# Mutating an antibody Fv against a KEOPS Pcc1-like subunit

The target, a KEOPS complex Pcc1-like subunit from the TACK group: MGDLKSKCSATIKLEFSSSRYAKIFFDALKPETESPATPRSNVRISQIDSLLILSFEASDTTALRASLNSYLSWLHLLNDIQSLLDASNQKNTAIKD

The starting Fv: VH: EVQLVQSGAEVKKPGASVKVSCKASGYSFGINLIHWVRQAPGQGLEWIGYILLFLLVATYARKFQGRVTMTADTSTSTVYMELSSLRSEDTAVYYCARNGARIPFGIEYWGQGTLVTVSS VL: DVQVTQSPSSLSASVGDRVTITCRSSQSITFFFGFDRLSWYLHKPGKAPQLLIYEVSNLASGVPDRFSGSGSGTDFTLTISSLQPEDFATYYCQQQRFLPFTFGQGTKVEIK

The two are predicted to dock like this:
């Protein structure tokens, strides 16, 4: 019987200006959390109104850092796109007549 | 397995527009960014922009702002790039490409390329 | 725009040689936790580009371990430890930290 290894964990909480924006990010990220990228880490996501919560678990700190990097990368990308979308001209440019 | 199949070669005159299609199949989990990249003869790779399929929102390199439009038809899993006001220097092979599964910043899946020739 | 400059523009080498290509960005492309947004691609005439390495040092699926990447901040290196005949190609780096996601100008590797 082998001993369980120590786990590392982290939680990211993001407050958005509205529940609409929190929902957008939740819907974009939820599928990523449902298909584990590696057996060394697990990510759960939940939304409460305008609050988005990501809970990370990993078998070691290297796996935890990699997992955090991936999700912060996605959050940063989505935030940049959302900032451009707040300008209605940018949205009209991306969506054809 | 993700596959991207592009429309065939086009010959255009200066001032015209071209619309290249990119049909995706073999869907994988995750956020789908469809990039467009071109290579003119004797030149390197040039990033044009991407469209985020989940939100149907596109971002373009400043050089192409105002001349490029990226759209998608989710019912047919097809992305389009339209480039207007064509000039001879727009002659290039145009690629559509997608980020890797769980690789947000690595363009892993590439279409076969579409040659667009602009000549008078 | 972040400029990305490769060196050399071209090189010739023999099968079995160690090849090194460098990539320099005009500003740091480091993201949270020290992850740099630098990728390497291989491009052969008549074929689509192929991702070799993402986030500096991670090999893409199916890429042989003779390929490796290193570096941080603004200076990055692709190394081929023992050049093979199929490694004749043009190699590109690309930064994906700041829009637009710029490519280097390319390095053509010719096998003697």
């Amino acid at each position: 019987m082998g001993d369980l290894k120590s786990k590392c964990s982290a939680t990211i909480k993001l407050e958005f200006s509205s529940s609409r924006y929190a929902k957008i990010f939740f819907d974009a990220l939820k599928p990523e959390t449902e298909s584990p990228a590696t057996p060394r880490s697990n990510v759960r996501i939940s939304q409460i109104d305008s609050l988005l919560i990501l809970s990370f678990e990993a078998s070691d700190t290297t796996a935890l850092r990699a997992s955090l990097n991936s999700y912060l990368s996605w959050l940063h990308l989505l935030n940049d796109i959302q900032s451009l979308l707040d300008a209605s001209n940018q949205k009209n440019t991306a969506i054809k007549d | 397995e993700v596959q991207l199949v592009q429309s065939g070669a086009e010959v255009k005159k200066p001032g015209a527009s071209v619309k290249v299609s990119c049909k995706a199949s073999g869907y994988s989990f995750g956020i789908n960014l469809i990039h467009w990249v071109r290579q003119a003869p004797g030149q390197g790779l040039e990033w044009i922009g991407y469209i985020l399929l989940f939100l149907l929102v596109a971002t373009y390199a400043r050089k192409f702002q105002g001349r490029v439009t990226m759209t998608a038809d989710t019912s047919t899993s097809t992305v389009y790039m339209e480039l207007s006001s064509l000039r001879s220097e727009d002659t290039a092979v145009y690629y559509c490409a997608r980020n890797g599964a769980r690789i947000p910043f690595g363009i892993e899946y590439w279409g076969q390329g579409t040659l667009v020739t602009v000549s008078s | 725009d972040v400029q990305v400059t490769q060196s050399p523009s071209s090189l010739s080498a023999s099968v079995g040689d160690r090849v090194t290509i460098t990539c320099r960005s005009s500003q740091s492309i480091t993201f949270f936790f020290g992850f740099d947004r630098l990728s390497w691609y291989l491009h052969k005439p008549g074929k689509a580009p192929q991702l070799l390495i993402y986030e500096v040092s991670n090999l893409a699926s199916g890429v042989p371990d003779r390929f490796s990447g290193s570096g941080s901040g603004t200076d990055f290196t692709l190394t081929i430890s023992s050049l093979q005949p199929e490694d004749f190609a043009t190699y590109y780096c690309q930064q994906q930290r700041f829009l637009p996601f710029t490519f280097g100008q390319g390095t053509k590797v010719e096998i003697k």

The site was a largely helical surface. The heavy chain covered a hydrophobic patch around target Ile24, Ala28, Trp74, Leu77 and Ile81. Light CDR1 laid phenylalanines along target Arg65 to His76, while light Arg37 and Glu55 hydrogen-bonded to target Asn69. Numbering is sequential along each chain. All structures and binding effects here are computed estimates that experiments would have to confirm.

## Heavy Ala101 to Pro and light Phe101 to Leu

Our model suggested that heavy Ala101 to Pro with light Phe101 to Leu enhanced recognition of the target. Neither original CDR3 residue made steady contact, and only the proline reached the target, grazing Glu32 and Trp74. It may have stiffened the loop, but the contacts offered no clear explanation. This design became the current lead.

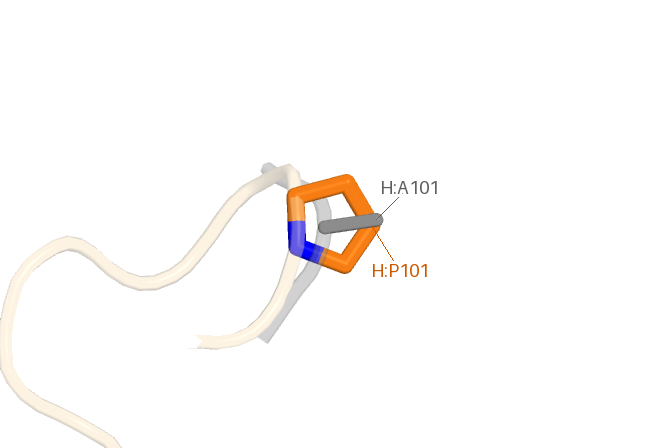
Heavy Ala101 to Pro, with the old side chain gray and the new one orange; target residues, blue in close-ups, are too distant to appear. Only one of the repeated predictions is pictured each time, with dashes for its possible hydrogen bonds; some don't hold up in repeat predictions, and the text doesn't count them.

## Light Phe32 to Asn and Phe33 to Asp

For light Phe32 to Asn with Phe33 to Asp, the model expected binding to fall sharply. Both rings had rested on target Leu72, and Phe33 also covered target Leu68. No reliable pose emerged, but small polar groups presumably made poor partners for those leucines.

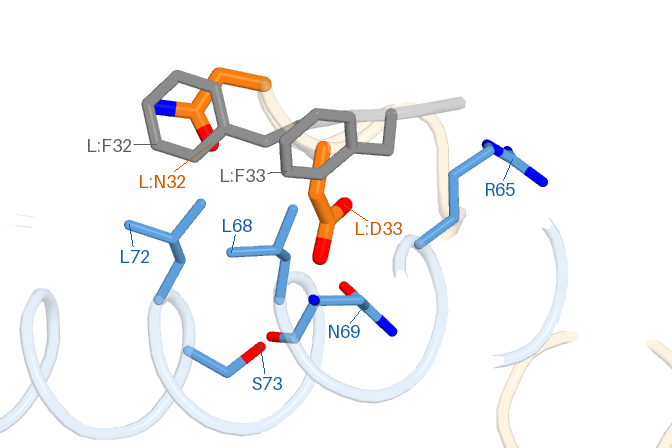
Light Phe32 to Asn and Phe33 to Asp, overlaid on the earlier pose beside target Arg65, Leu68 and Leu72.

## Heavy Pro104 to Thr and light Glu55 to Ile

With heavy Pro104 to Thr and light Glu55 to Ile, the predicted binding outlook was strongly negative. The proline had packed against target Ser73 and Trp74, and the glutamate had hydrogen-bonded to target Asn69. The complex could not be placed confidently. A looser loop, a missing polar partner or both could have been responsible.

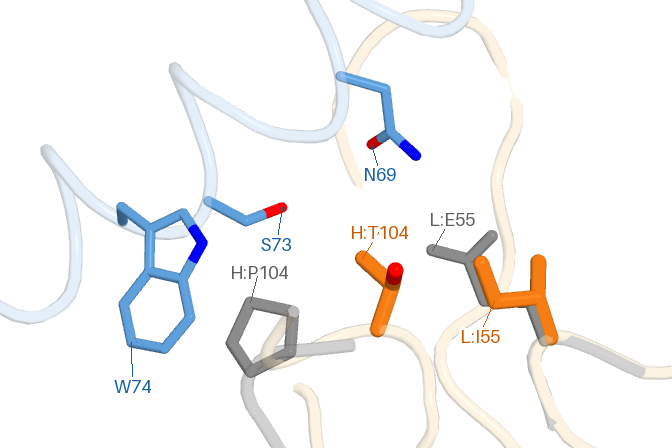
Heavy Pro104 to Thr and light Glu55 to Ile, overlaid on the earlier pose beside target Asn69, Ser73 and Trp74.

## Light Phe35 to Ile

Predicted affinity after light Phe35 to Ile stood below that of the current lead. The ring had spanned target Arg65 and Asn69, whereas isoleucine reached only Asn69, which also lost its bond to light Arg37. A broad, flat side chain probably lay better along the target arginine.

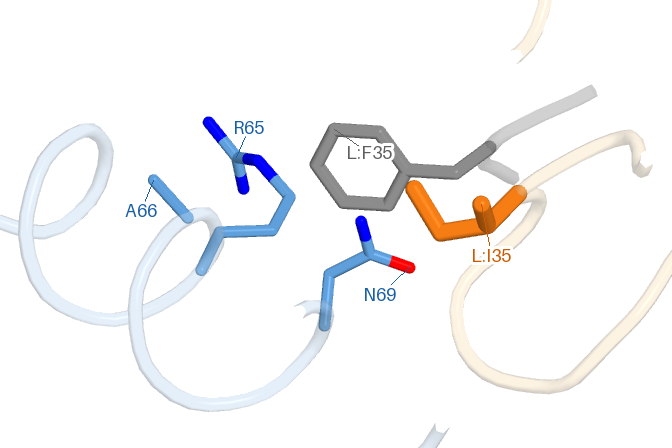
Light Phe35 to Ile, with target Arg65, Ala66 and Asn69.

## Heavy Gly30 to Pro and light Arg37 to Leu

Basically, heavy Gly30 to Pro with light Arg37 to Leu left predicted binding about where it was, so the lead stayed. Leucine traded the arginine's hydrogen bonds to target Asn69 and Ser73 for packing on His76, and the proline brushed target Ala28 and Glu32. Light Phe31 and Phe32 came off target Leu72, while heavy Arg102 gained a salt bridge to target Glu32. Gains and losses may have cancelled.

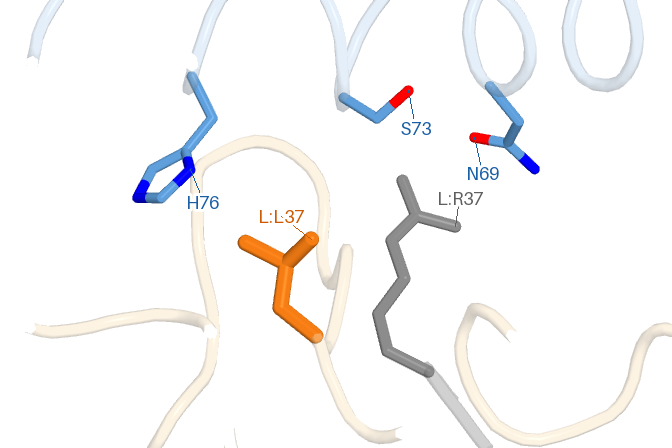
Light Arg37 to Leu, with target Asn69, Ser73 and His76.

## Light Phe31 to Tyr and Phe35 to Leu

Compared with the current lead, the design carrying light Phe31 to Tyr and Phe35 to Leu showed a loss of predicted affinity. Tyrosine kept target His76 but left Leu72 and Ser73, and leucine exchanged target Arg65 for Leu72. Target Asn69 lost its bonds to light Arg37 and Glu55. This resembled the earlier loss of the ring at light 35, although neither mutation was isolated.

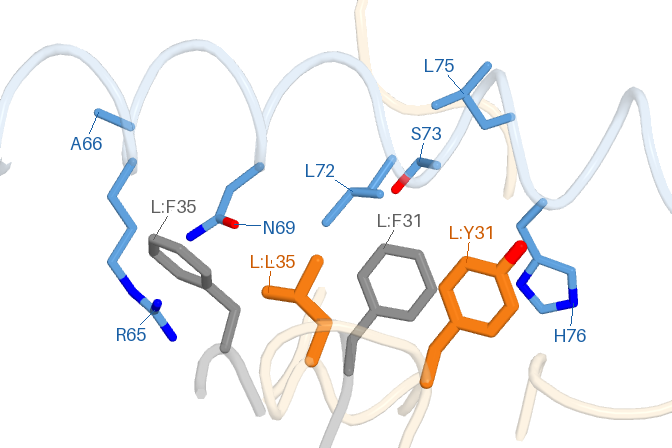
Light Phe31 to Tyr and Phe35 to Leu, with target Arg65, Asn69, Leu72 and His76.

## Light Phe31 to Ile and Glu55 to Gln

Our model suggested that light Phe31 to Ile with Glu55 to Gln hindered recognition. Glutamine kept the hydrogen bond to target Asn69 and added another to Ser73. Isoleucine retained target His76 but gave up Leu72 and Ser73, so reduced packing seemed the likelier cause.

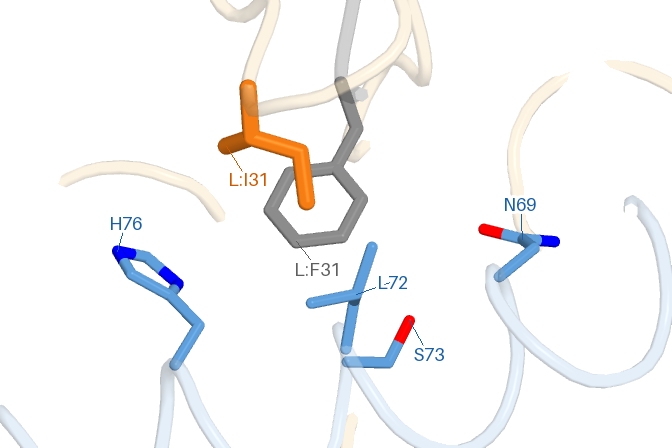
Light Phe31 to Ile, with target Leu72, Ser73 and His76.

## Heavy Ile31 to Leu, Leu52 to Phe and Phe54 to Leu, with light Phe31 to Tyr

For heavy Ile31 to Leu, Leu52 to Phe and Phe54 to Leu, together with light Phe31 to Tyr, the model expected binding to rise. Heavy Leu31 kept target Ala28 and Trp74. In heavy CDR2, Phe52 reached target Leu78 as well as Ile81, and Leu54 held target Ile24 while exchanging Ala28 for Phe25. Light Tyr31 hydrogen-bonded to target His76 and the Leu72 backbone.

Better hydrophobic fit and the new hydroxyl were both plausible contributors. Light Arg37 lost its bond to target Asn69 here too, so that loss alone did not decide outcomes. All four mutations were carried forward.

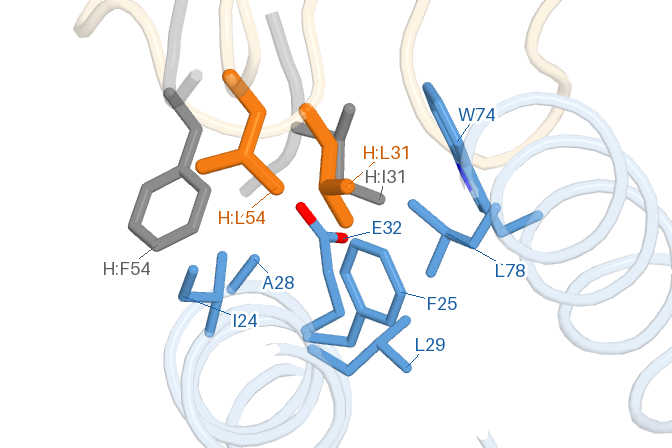
Heavy Ile31 to Leu and Phe54 to Leu, with target Ile24, Phe25, Ala28 and Trp74.

## Heavy Pro104 to Trp

The computed binding outlook for heavy Pro104 to Trp was likely negative. The indole kept target Ser73 and Trp74 and added Ser70, but heavy Arg102 lost its hydrogen bond to the target Ser35 backbone. As with threonine, removing proline's backbone constraint may have disturbed heavy CDR3.

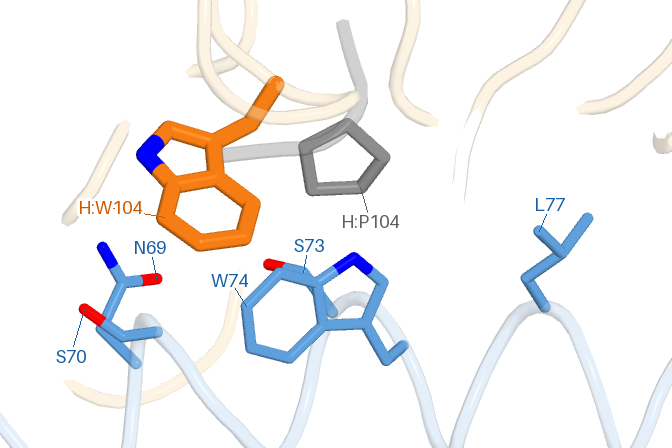
Heavy Pro104 to Trp, with target Ser70, Ser73 and Trp74.

## Heavy Leu31 to Pro and Arg102 to Gln, with light Tyr31 to Pro and Phe32 to Glu

After heavy Leu31 to Pro and Arg102 to Gln, plus light Tyr31 to Pro and Phe32 to Glu, predicted affinity stood far below the current lead's. The pose shifted, and both light positions lost steady contact with the target around Leu72 and His76. Heavy Pro31 lacked the leucine's packing on target Trp74. Heavy Gln102 made backbone hydrogen bonds to target Glu32 and Ser70, apparently too little to replace the lost hydrophobic cover.

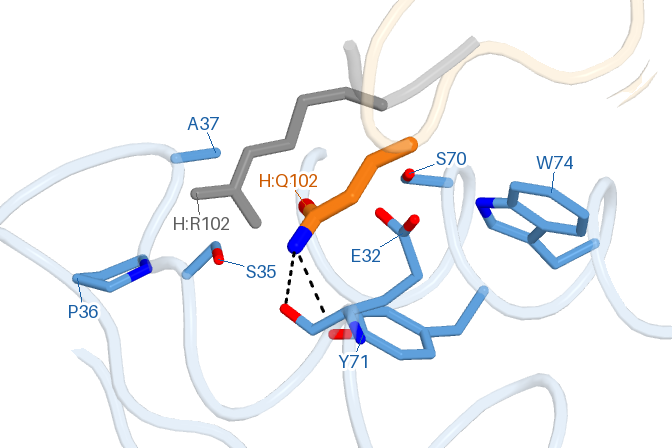
Heavy Arg102 to Gln, with target Glu32, Ser35, Ala37 and Ser70.

## Heavy Leu54 and Leu55 to Asn, with light Tyr31 to Asp and Phe33 to Gly

Put simply, heavy Leu54 to Asn and Leu55 to Asn, with light Tyr31 to Asp and Phe33 to Gly, pushed predicted binding steeply downward. The leucines had covered target Ile24, Phe25 and Ile81, and the rings target Leu68, Leu72 and His76. There was no dependable pose to inspect, but stripping nonpolar surface from both patches was the likely cause.

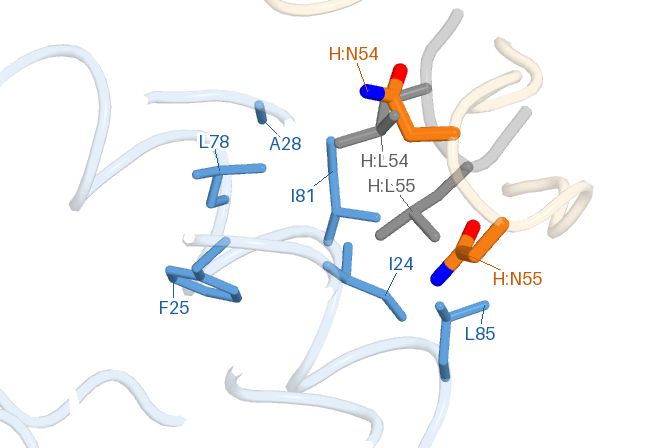
Heavy Leu54 to Asn and Leu55 to Asn, with target Ile24, Phe25 and Ile81.

## Light Tyr31 to Asn

Relative to the current lead, the design carrying light Tyr31 to Asn showed a large loss of predicted affinity. Asparagine still touched target His76 but no longer hydrogen-bonded to it or to the Leu72 backbone. Light Phe33 also lost its backbone bond to target Arg65. A polar group without the ring's reach and bulk seemed insufficient.

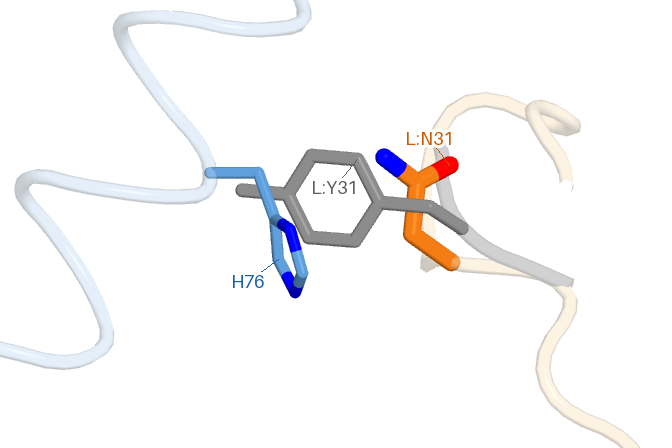
Light Tyr31 to Asn beside target His76, with the old binder overlaid on the new pose.

## Heavy Phe29 to Ser and Gly30 to Pro

Our model suggested that heavy Phe29 to Ser with Gly30 to Pro enhanced recognition. Neither CDR1 position had made steady contact in the current lead. Now the serine grazed target Glu32 and the proline packed against target Ala28, perhaps also steadying a flexible backbone. Both mutations were kept, with their separate contributions unresolved.

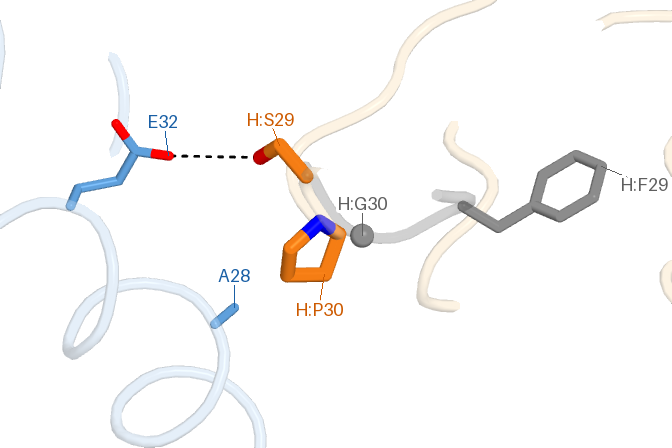
Heavy Phe29 to Ser and Gly30 to Pro beside target Ala28 and Glu32, with the old binder overlaid on the new pose.

## Heavy Glu108 to Asp

For heavy Glu108 to Asp, the model expected binding to rise. Neither acid made steady target contact, so any effect of shortening this CDR3 side chain was presumably indirect. Heavy Leu33 picked up target Trp74, heavy Phe52 reached target Leu77, and light Tyr31 bonded to the target Ser73 backbone, although heavy Leu31 left target Ala28. This design became the current lead.

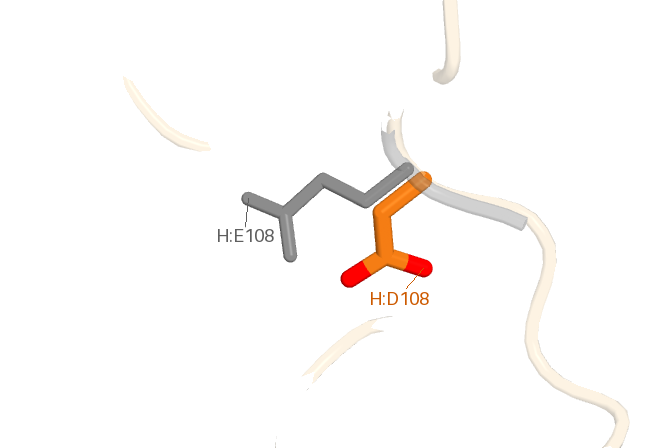
Heavy Glu108 to Asp, with no target residue near enough to draw.

## Heavy Leu31 to Met and light Phe32 to Trp

With heavy Leu31 to Met and light Phe32 to Trp, the modelled binding outlook was unfavorable. Methionine kept target Trp74 and exchanged Glu32 for Ala28 and Leu78, while tryptophan simply retained target Leu72. Heavy Ser29 lost a hydrogen bond to target Glu32, and heavy Leu33 and Tyr50 came off target Trp74 and Leu77, respectively. The longer side chains may have displaced useful neighbors.

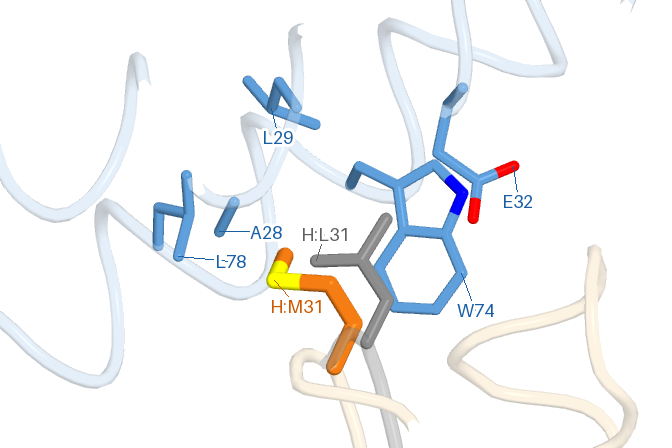
Heavy Leu31 to Met, with target Ala28, Glu32, Trp74 and Leu78.

## Light Arg37 to Leu

Predicted affinity after light Arg37 to Leu alone stood below the current lead's. Leucine again packed on target His76 in place of hydrogen bonds to Asn69 and Ser73, suggesting that this polar spot preferred a donor. Heavy Gly30 to Pro may have masked the cost earlier, though the backgrounds also differed.

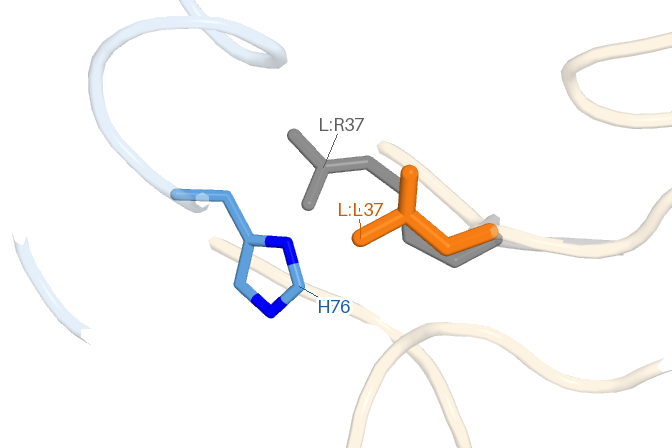
Light Arg37 to Leu beside target His76, with the old binder overlaid on the new pose.

## The resulting Fv

The best design was the one that added heavy Glu108 to Asp. It also carried heavy Phe29 to Ser, Gly30 to Pro, Ile31 to Leu, Leu52 to Phe, Phe54 to Leu and Ala101 to Pro, plus light Phe31 to Tyr and Phe101 to Leu. It was predicted to bind far better than the starting Fv, with a confidently modelled interface.

Its sequence: VH: EVQLVQSGAEVKKPGASVKVSCKASGYSSPLNLIHWVRQAPGQGLEWIGYIFLLLLVATYARKFQGRVTMTADTSTSTVYMELSSLRSEDTAVYYCARNGPRIPFGIDYWGQGTLVTVSS VL: DVQVTQSPSSLSASVGDRVTITCRSSQSITYFFGFDRLSWYLHKPGKAPQLLIYEVSNLASGVPDRFSGSGSGTDFTLTISSLQPEDFATYYCQQQRFLPLTFGQGTKVEIK

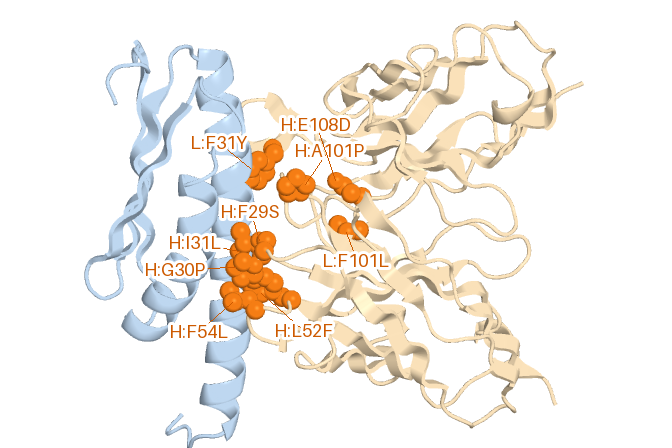
The final complex, with the target pale blue, the binder pale orange and side chains changed from the start as orange spheres.

## What this target wants from a binder

The predictions favored hydrophobic cover from both chains. On the heavy side, Leu31, Leu33, Tyr50, Phe52, Leu54, Leu55 and Val57 covered target Ile24, Phe25 and the helix face from Trp74 to Leu85. Proline was preferred at heavy 104, against target Ser73 and Trp74. Prolines at heavy 30 and 101 appeared in favorable pairs, and Asp108 helped without steady contact.

On the light side, they favored aromatics at 31, 32, 33 and 35 along target Arg65 to Ser73, with Tyr31 offering both a ring and a hydroxyl. Light Arg37 and Glu55 supplied polar partners for target Asn69, and the arginine also for Ser73.

The predictions argued most strongly against replacing the contacting rings and leucines with small polar or charged residues. They also gave no support to enlarging side chains for its own sake: tryptophan at heavy 104 touched more of the target and still lowered predicted binding.